Client: The target is a DUF5082 domain-containing protein from Pseudobutyrivibrio.
Target sequence: MSLIDDLYSKINNLRAGINSNNAKIERLKTVKSEIKEDKELIEGYKKRWSDNICAPLAEDTTWYGNNKNKVVECATDGVSAEYTTFINNTDQVLDAICDKITQLENQNAEWLGIIGDCYSAINNLLNEIEKACN
Starting binder sequence: MKIKMSELLMEAAEEVAEELLELALQAGGKINPELKEKIEKALVELIRDARKFYDRLKKFEEALDDEDEDDE

Backbone model:
């Protein structure tokens, strides 16, 4: 294979890699959107739990004692904390998705630079061939 | 990946929900019946939401899974 054919083959392989990365990026954006919607739903549920369960339990004066303290503590420190944990883990996943998208975009930019170098090398070789043939 | 974290989250959510339901049962008629029903409904929603989150994390891992070819 000629050196020019090798350079075109390299360009084609890099373009295939960029197309693969772009497909991954689109899948990641879809998952990111779905997780953002889940986060908003979870934030709403946490607010309703606090307003409709925790506050009425804590304010109830019709009973008292160790059993009430355990119920209030489980609702406030247990269940509300699990909603907070969901939200925090959702944010961590969203950050990881954004980092992966950036990683793939940076790789594409690097590969585009190499493609540009390949085209420059092809152009230089074609000019030398033309010059030699007059 | 976060798959191990989501499994621990699911287990923790189930344990807390079970604990609160047991405490509410032990309290018997002392908890306002309307509030007890709200607690039960909200705990079912908590477990459902935890399962959704776990399933989405698994789908996220699957969407990024080009490492299976690297492992083989």
């Amino acid at each position: 294979m000629s050196l020019i054919d090798d350079l075109y083959s390299k360009i084609n392989n890099l373009r295939a890699g960029i197309n693969s990365n772009n497909a991954k990026i689109e899948r990641l954006k879809t998952v990111k959107s779905e997780i953002k919607e889940d986060k908003e739903l979870i934030e709403g549920y946490k607010k309703r739990w606090s307003d409709n369960i925790c506050a009425p339990l804590a304010e109830d004066t019709t009973w008292y004692g160790n059993n009430k303290n355990k119920v209030v503590e489980c609702a406030t420190d247990g269940v509300s904390a699990e909603y907070t944990t969901f939200i925090n883990n959702t944010d961590q996943v969203l950050d990881a998705i954004c980092d992966k998208i950036t990683q793939l975009e940076n790789q594409n930019a690097e590969w585009l630079g190499i493609i540009g170098d390949c085209y420059s090398a092809i152009n230089n070789l074609l000019n030398e061939i033309e010059k030699a043939c007059n | 990946m976060k798959i191990k974290m989501s499994e621990l989250l699911m287990e923790a959510a189930e344990e807390v929900a079970e604990e609160l339901l047991e405490l509410a049962l032990q309290a018997g008629g002392k908890i306002n019946p309307e509030l007890k029903e709200k607690i039960e409904k909200a705990l079912v929603e908590l477990i459902r939401d935890a399962r959704k989150f776990y399933d989405r994390l698994k789908k996220f891992e699957e969407a990024l899974d080009d490492e299976d070819e690297d492992d083989e």
All structures and binding effects discussed here are computed predictions, and none of them has been measured.

Client: Take the starting binder as the parent sequence. The first mutation is L43I, in the second helix. What does Leu43 touch, and how does the variant fare?

Consultant: The parent sequence has no confidently modelled placement on the target, so no contact can be assigned to Leu43. In the prediction, the variant comes out plainly behind, and the parent stays. Ile43 has no reliable placement either. Leucine and isoleucine match in size and polarity and differ only in where they branch, so side-chain shape may matter here, though no contact confirms it.

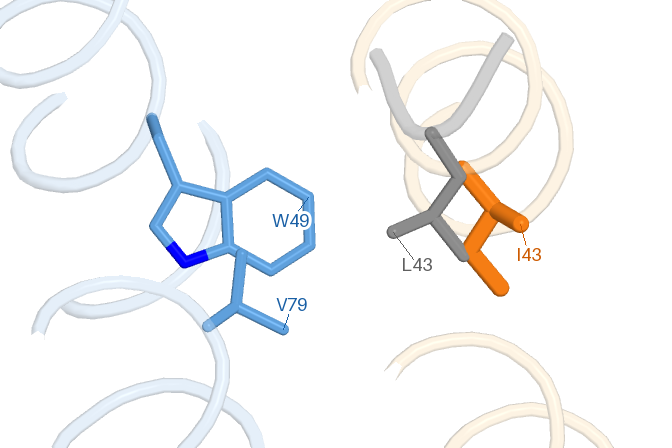
Close-up of L43I, with the old side chain in gray, the new one in orange and the target's Trp49 and Val79 in blue. Throughout, dashed lines are the polar contacts of just the one model drawn; only those that persist from model to model count as bonds in the text.

Client: Now three mutations together on the same parent: L9M in the first helix, with L57N and L64E in the second. What happens?

Consultant: The contacts of all three leucines are unknown, for the same lack of a trusted pose. Predicted affinity is plainly lower with the three changes, so the parent is kept. The variant has no dependable pose to inspect. L9M keeps a nonpolar side chain, whereas L57N and L64E replace greasy residues with a polar and a charged one. That loss of nonpolar surface is a plausible cause, but the trio cannot be pulled apart.

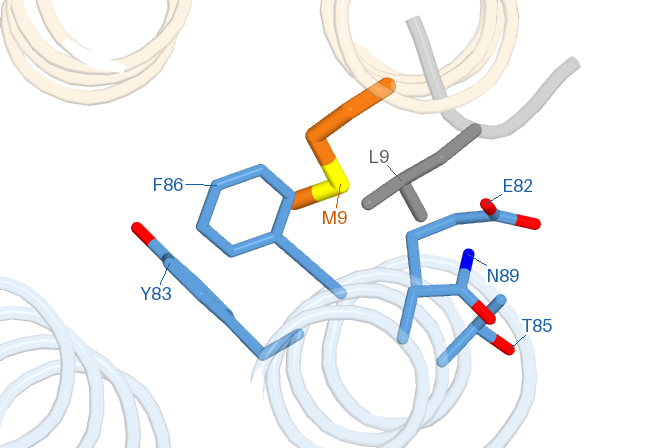
Close-up of L9M, with the target's Glu82, Tyr83, Thr85, Phe86 and Asn89.

Client: The next variant combines A12K in the first helix with K30F and I31W in the loop between the helices. Do a new charge and two aromatic rings help?

Consultant: Where Ala12, Lys30 and Ile31 sit against the target is not reliably modelled in the parent. With all three mutations, the modelled interaction gets weaker by a plain margin, and the parent sequence stands. The new residues have no trustworthy contacts. The variant adds a charge at one site and bulk at two others, any of which might be unwelcome, and the prediction does not say which.

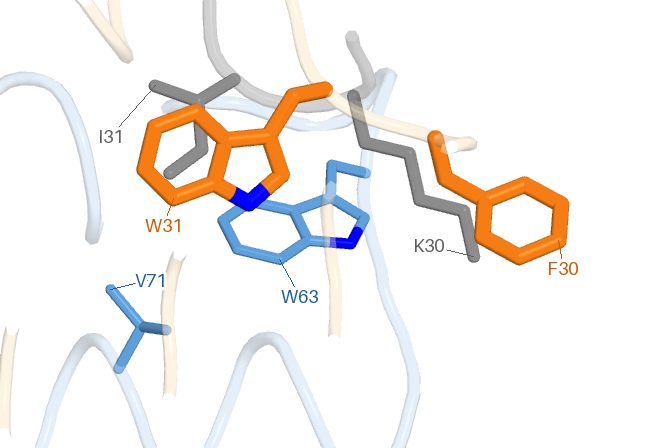
Close-up of K30F and I31W, with the target's Trp63 and Val71.

Client: What about a single mutation near the end of the second helix, D68G? It removes one negative charge from a very acidic tail.

Consultant: Asp68 has no contact that can be assigned in the parent. Predicted affinity is about the same with glycine, and the parent is not replaced. Gly68 gains no identifiable contact. Many acidic residues remain around it, so losing one charge may simply matter little.

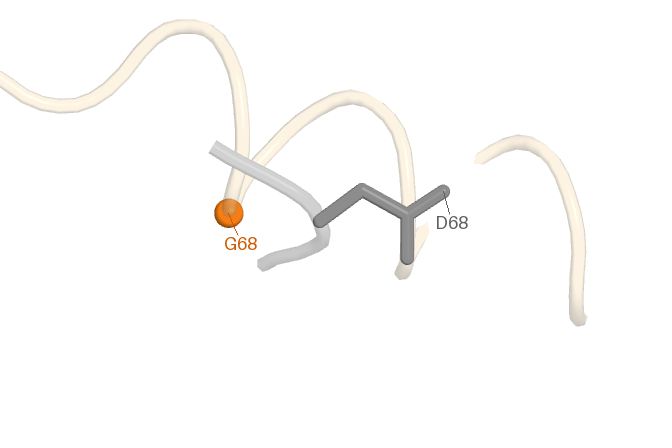
Close-up of D68G, with the old binder laid onto the variant's pose and no target residue near enough to be drawn.

Client: Then L35F, at the start of the second helix. Does a larger, aromatic side chain suit that spot?

Consultant: What Leu35 touches in the parent cannot be stated with confidence. The phenylalanine variant comes out behind in the prediction, clearly though not drastically, so Leu35 stays. Phe35 has no confident contacts. It is bulkier than leucine and may not fit, but that is an inference from size alone.

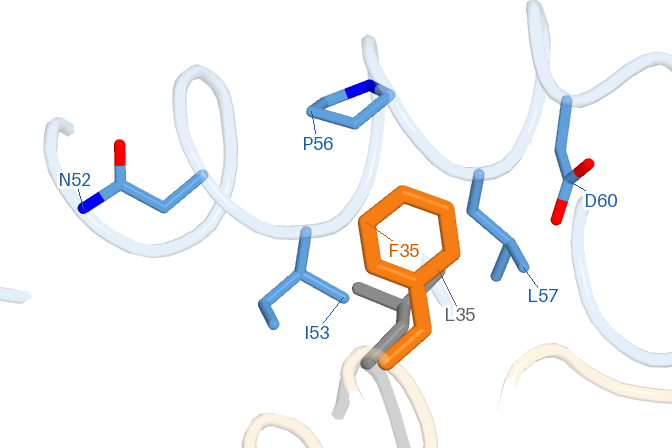
Close-up of L35F, with the target's Asn52, Ile53, Pro56, Leu57 and Asp60.

Client: Another three at once: L23V in the first helix, plus E45W and R56N in the second. One trims a nonpolar residue, one swaps a negative charge for a large ring, and one removes a positive charge. How does that combination do?

Consultant: None of the three original residues has a dependable contact in the parent. Predicted affinity falls plainly, and the parent sequence is retained. The variant offers no trusted pose. Less nonpolar surface at 23, more bulk at 45 or a lost positive charge at 56 could each contribute, and nothing here separates them.

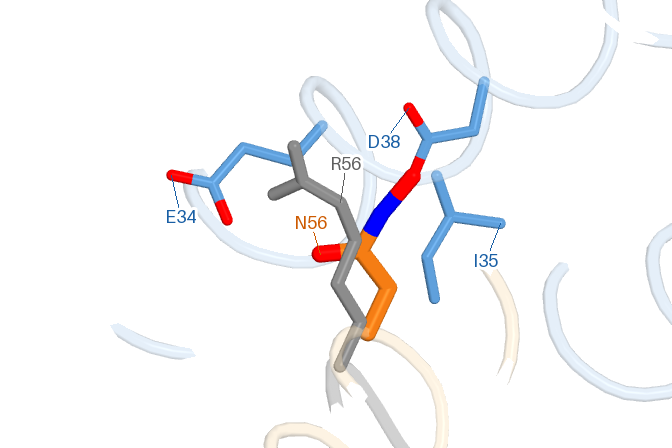
Close-up of R56N, with the target's Glu34, Ile35 and Asp38.

Client: Next, K2L near the start of the first helix, with L35I and K38D in the second. Position 35 gets a branched nonpolar residue this time. What does the prediction say?

Consultant: The parent again gives no reliable contacts for Lys2, Leu35 or Lys38. With the three mutations the modelled interaction gets stronger, by a plain margin, and this variant becomes the parent sequence. It also has a confident pose: Leu2 rests against the target's Val93, Ile35 against Pro56 and Leu57, and Asp38 against Ile53. Placing nonpolar side chains at 2 and 35 beside nonpolar target residues is sensible chemistry, but the gain belongs to the three together.

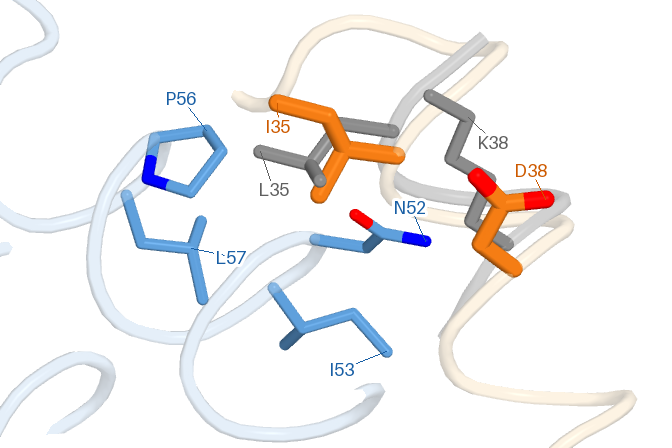
Close-up of L35I and K38D, with the target's Asn52, Ile53, Pro56 and Leu57.

Client: From that new parent, F60N puts a small polar residue in place of an aromatic one on the second helix. What does Phe60 do, and what follows when it goes?

Consultant: Phe60 lies against the target's Leu28, Ala96 and Ile97, which looks like a useful greasy contact. Even so, predicted affinity rises by a large margin with asparagine, and F60N is carried forward. Asn60 now sits against Val31. Nearby, the binder's Phe53 reaches Ile35 and its Leu64 moves from Lys100 to Ile97, while Ala50 loses Phe86. Asparagine is smaller than phenylalanine, so it may leave its neighbors room to settle better.

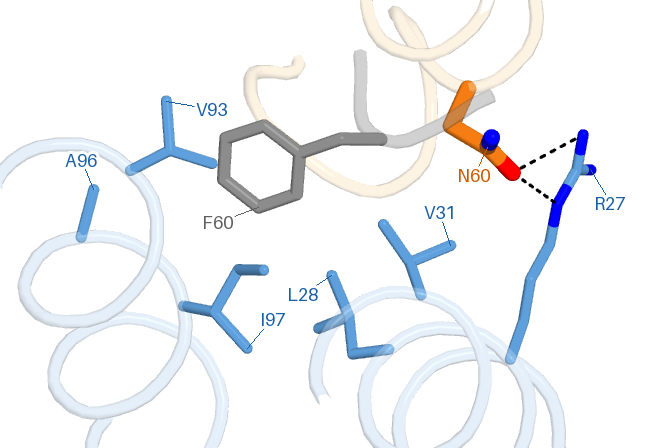
Close-up of F60N, with the target's Arg27, Leu28, Val31, Val93, Ala96 and Ile97.

Client: V16N makes a similar exchange of nonpolar for polar, this time in the middle of the first helix. Does it behave the same way?

Consultant: Val16 sits against the target's Gly78, Val79 and Glu82. The asparagine variant comes out far behind in the prediction, so Val16 stays. Asn16 forms a hydrogen bond with Glu82 and keeps touching it, but the contacts with Gly78 and Val79 are gone. The likely reason is that one polar bond does not repay the lost nonpolar contact.

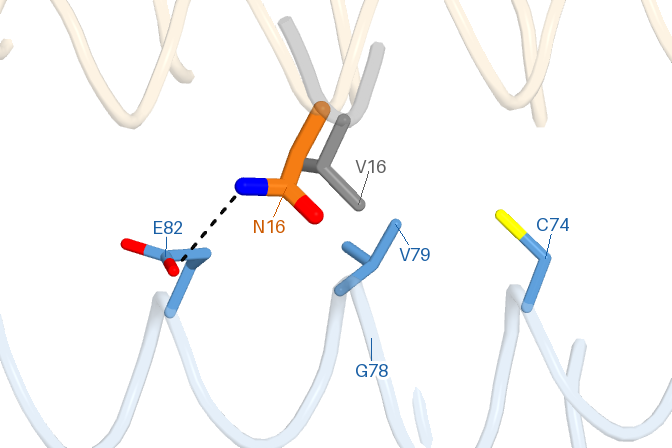
Close-up of V16N, with the target's Cys74, Gly78, Val79 and Glu82.

Client: A few residues along the same helix, E19G strips a side chain away entirely. What does Glu19 contribute?

Consultant: Glu19 lies against the target's Cys74. With glycine there, the modelled interaction gets much weaker, and the parent is unchanged. The variant no longer has a confident pose, so no new contacts can be read. Glycine has no side chain to replace the one that met Cys74, which probably contributes to the loss.

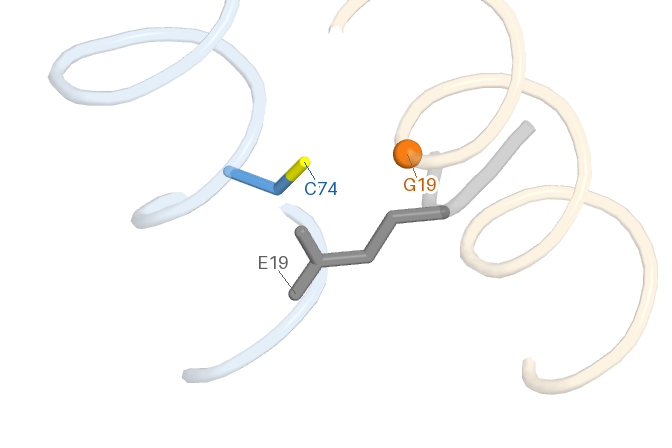
Close-up of E19G, with the variant laid onto the parent's pose beside the target's Cys74.

Client: Perhaps a side chain of some size is all that position needs. E19L supplies one without the charge. Is that enough?

Consultant: The starting contact is the same, Glu19 against Cys74. Predicted affinity is again far lower, and glutamate remains. Leu19 has no dependable placement. Since leucine is a sizeable side chain, bulk alone does not rescue the site. Glycine and leucine both lack glutamate's negative charge, so the charge may matter, although its contact with Cys74 does not show why.

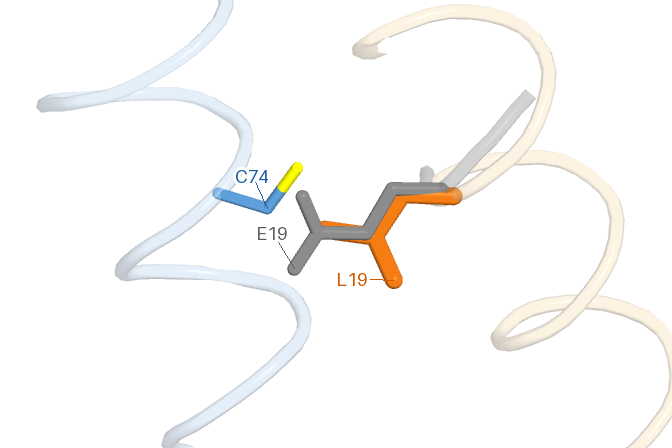
Close-up of E19L, with the variant laid onto the parent's pose beside the target's Cys74.

Client: A12R turns a tiny side chain on the first helix into a long, positively charged one. What is near Ala12?

Consultant: Only the target's Glu82, and the contact is slight. With arginine, the variant comes out ahead in the prediction by a plain margin, and it becomes the parent sequence. Arg12 still makes no more than a glancing contact with Glu82. Opposite charges at the two positions look favorable on paper, but so faint a contact does not account for the gain.

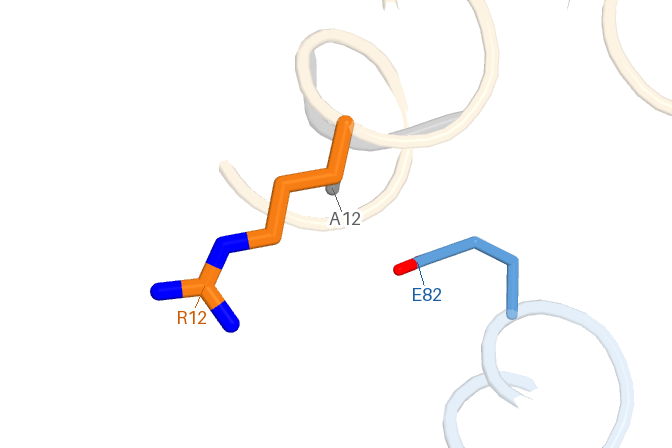
Close-up of A12R, with the target's Glu82.

Client: If a positive charge is what counts at 12, then R12K should be harmless. Is it?

Consultant: Arg12 only grazes Glu82, as just described. Yet predicted affinity falls sharply with lysine, and Arg12 is kept. Lys12 actually rests more fully against Glu82, and the binder's Asp38 regains its contact with Ile53. The contacts therefore do not explain the drop. Because both residues are positively charged, charge alone cannot be the explanation.

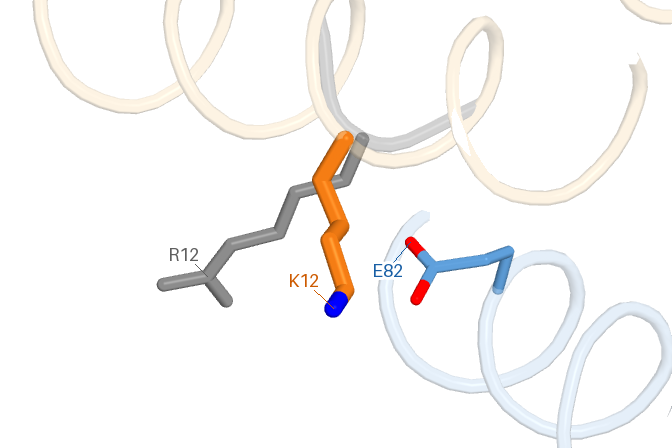
Close-up of R12K, with the target's Glu82.

Client: Back to position 23, now with L23F alone. Does an aromatic ring improve on leucine?

Consultant: Leu23 rests against the target's Lys70, Val71 and Cys74. The modelled interaction becomes far weaker with phenylalanine, and the parent stays. The confident pose is lost, so Phe23 has no contacts to report. Phenylalanine is also nonpolar but larger, which suggests that this site has limited room.

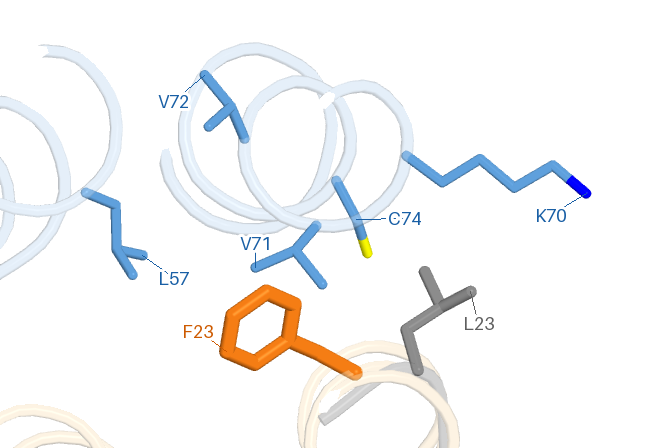
Close-up of L23F, with the variant laid onto the parent's pose beside the target's Leu57, Lys70, Val71, Val72 and Cys74.

Client: The same L23F also appears with M1P at the start of the chain and A42L in the second helix. Could the companions make up for it?

Consultant: In the parent, Met1 has no lasting contact with the target, Leu23 sits as before, and Ala42 lies against Trp49. Predicted affinity is far below the parent's, which is kept. There is no reliable pose for the variant. L23F alone is enough for a large predicted loss, so the companions do not rescue it, but their own effects remain unknown.

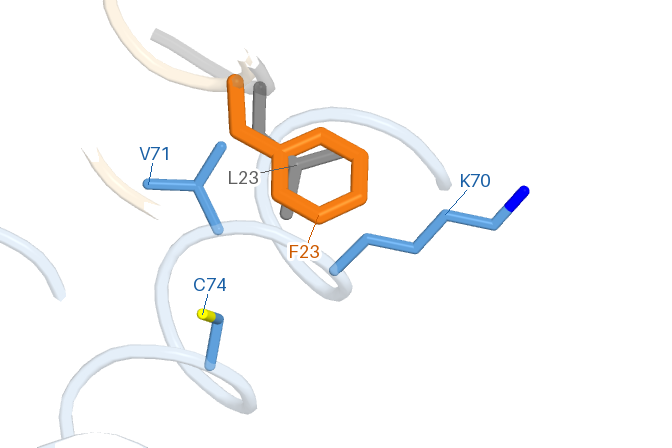
Close-up of L23F in the variant that also carries M1P and A42L, with the target's Lys70, Val71 and Cys74.

Client: Q26L, near the end of the first helix, swaps a polar side chain for a nonpolar one of similar size. What is Gln26 doing?

Consultant: Very little that is visible: it brushes the target's Asn67. Even so, the leucine variant comes out far behind in the prediction, and Gln26 stays. The pose is no longer confident, so Leu26 cannot be placed. A nonpolar side chain may be a poor match for polar Asn67, though such a light contact hardly explains so large a loss.

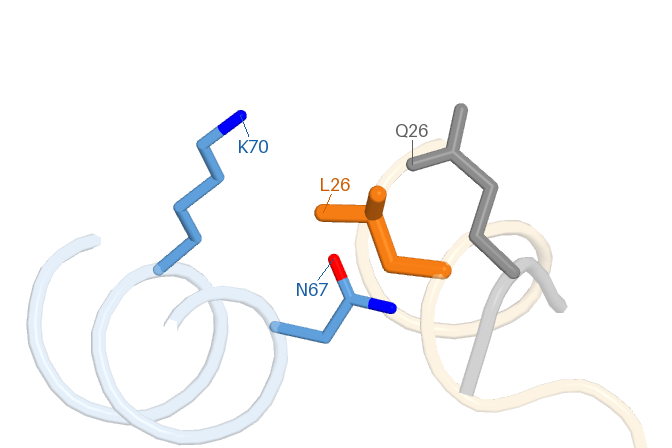
Close-up of Q26L, with the variant laid onto the parent's pose beside the target's Asn67 and Lys70.

Client: And E15D, also in the first helix, which keeps the negative charge but shortens the side chain?

Consultant: Glu15 has no steady contact with the target. Predicted affinity is essentially unchanged, and the parent sequence stays. Asp15 makes no steady contact either, although the binder's Arg12 now lies more fully against Glu82. With the charge preserved and no contact to lose, a neutral result is reasonable.

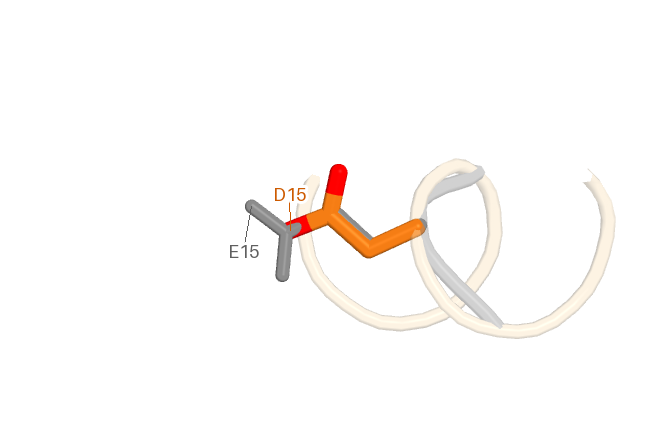
Close-up of E15D, with no target residue near enough to be drawn.

Client: Which sequence stands as the best overall, then?

Consultant: It is the parent that carries K2L, L35I, K38D, F60N and A12R. Its predicted affinity is far higher than the starting binder's, and its modelled interface is confident.
Best sequence: MLIKMSELLMERAEEVAEELLELALQAGGKINPEIKEDIEKALVELIRDARKFYDRLKKNEEALDDEDEDDE

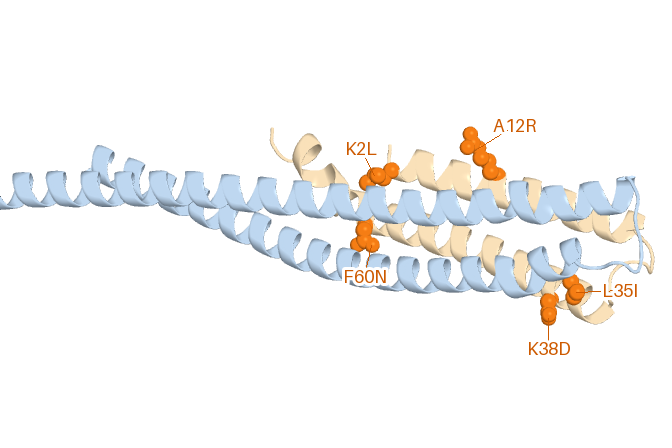
The whole complex, with the target in pale blue, the binder in pale orange and the side chains that differ from the start shown as orange spheres.

Client: What does this target want from a binder, and what should a designer avoid?

Consultant: The predictions favor two helices that present mostly nonpolar side chains to the target. On the first, Leu2 and Met5 meet the region around Asn89, Gln92 and Val93, Leu9 meets Thr85 and Phe86, Val16 meets Gly78 and Val79, and Leu20 and Leu23 cover Val71 and Cys74. On the second, Ile35, Ile39, Ala42 and Leu43 line the stretch from Trp49 to Leu57, while Leu46, Phe53, Leu57 and Leu64 continue along Phe86, Val93 and Ile97. In the loop, Lys30 and Ile31 lie against Trp63.

Client: Does nonpolar always mean better?

Consultant: No. Size and shape seem to count too. Phenylalanine is predicted to hurt at 23 and 35, and isoleucine at 43, while isoleucine at 35 appears only within a favorable trio. Polar asparagine is strongly disfavored at 16 but strongly favored at 60, so each position needs its own judgment.

Client: And the charged and polar positions?

Consultant: The predictions favor keeping Glu19, since neither glycine nor leucine replaces it, and keeping Gln26 rather than leucine. At 12, arginine is preferred to both alanine and lysine, for reasons the contacts leave open. Arg56 forms modelled salt bridges with the target's Glu34 and Asp38, so a positive charge makes sense there, but R56N was only tried alongside other mutations. Positions 15 and 68, which make no steady contact, tolerate the one change tried at each and look like places of little leverage.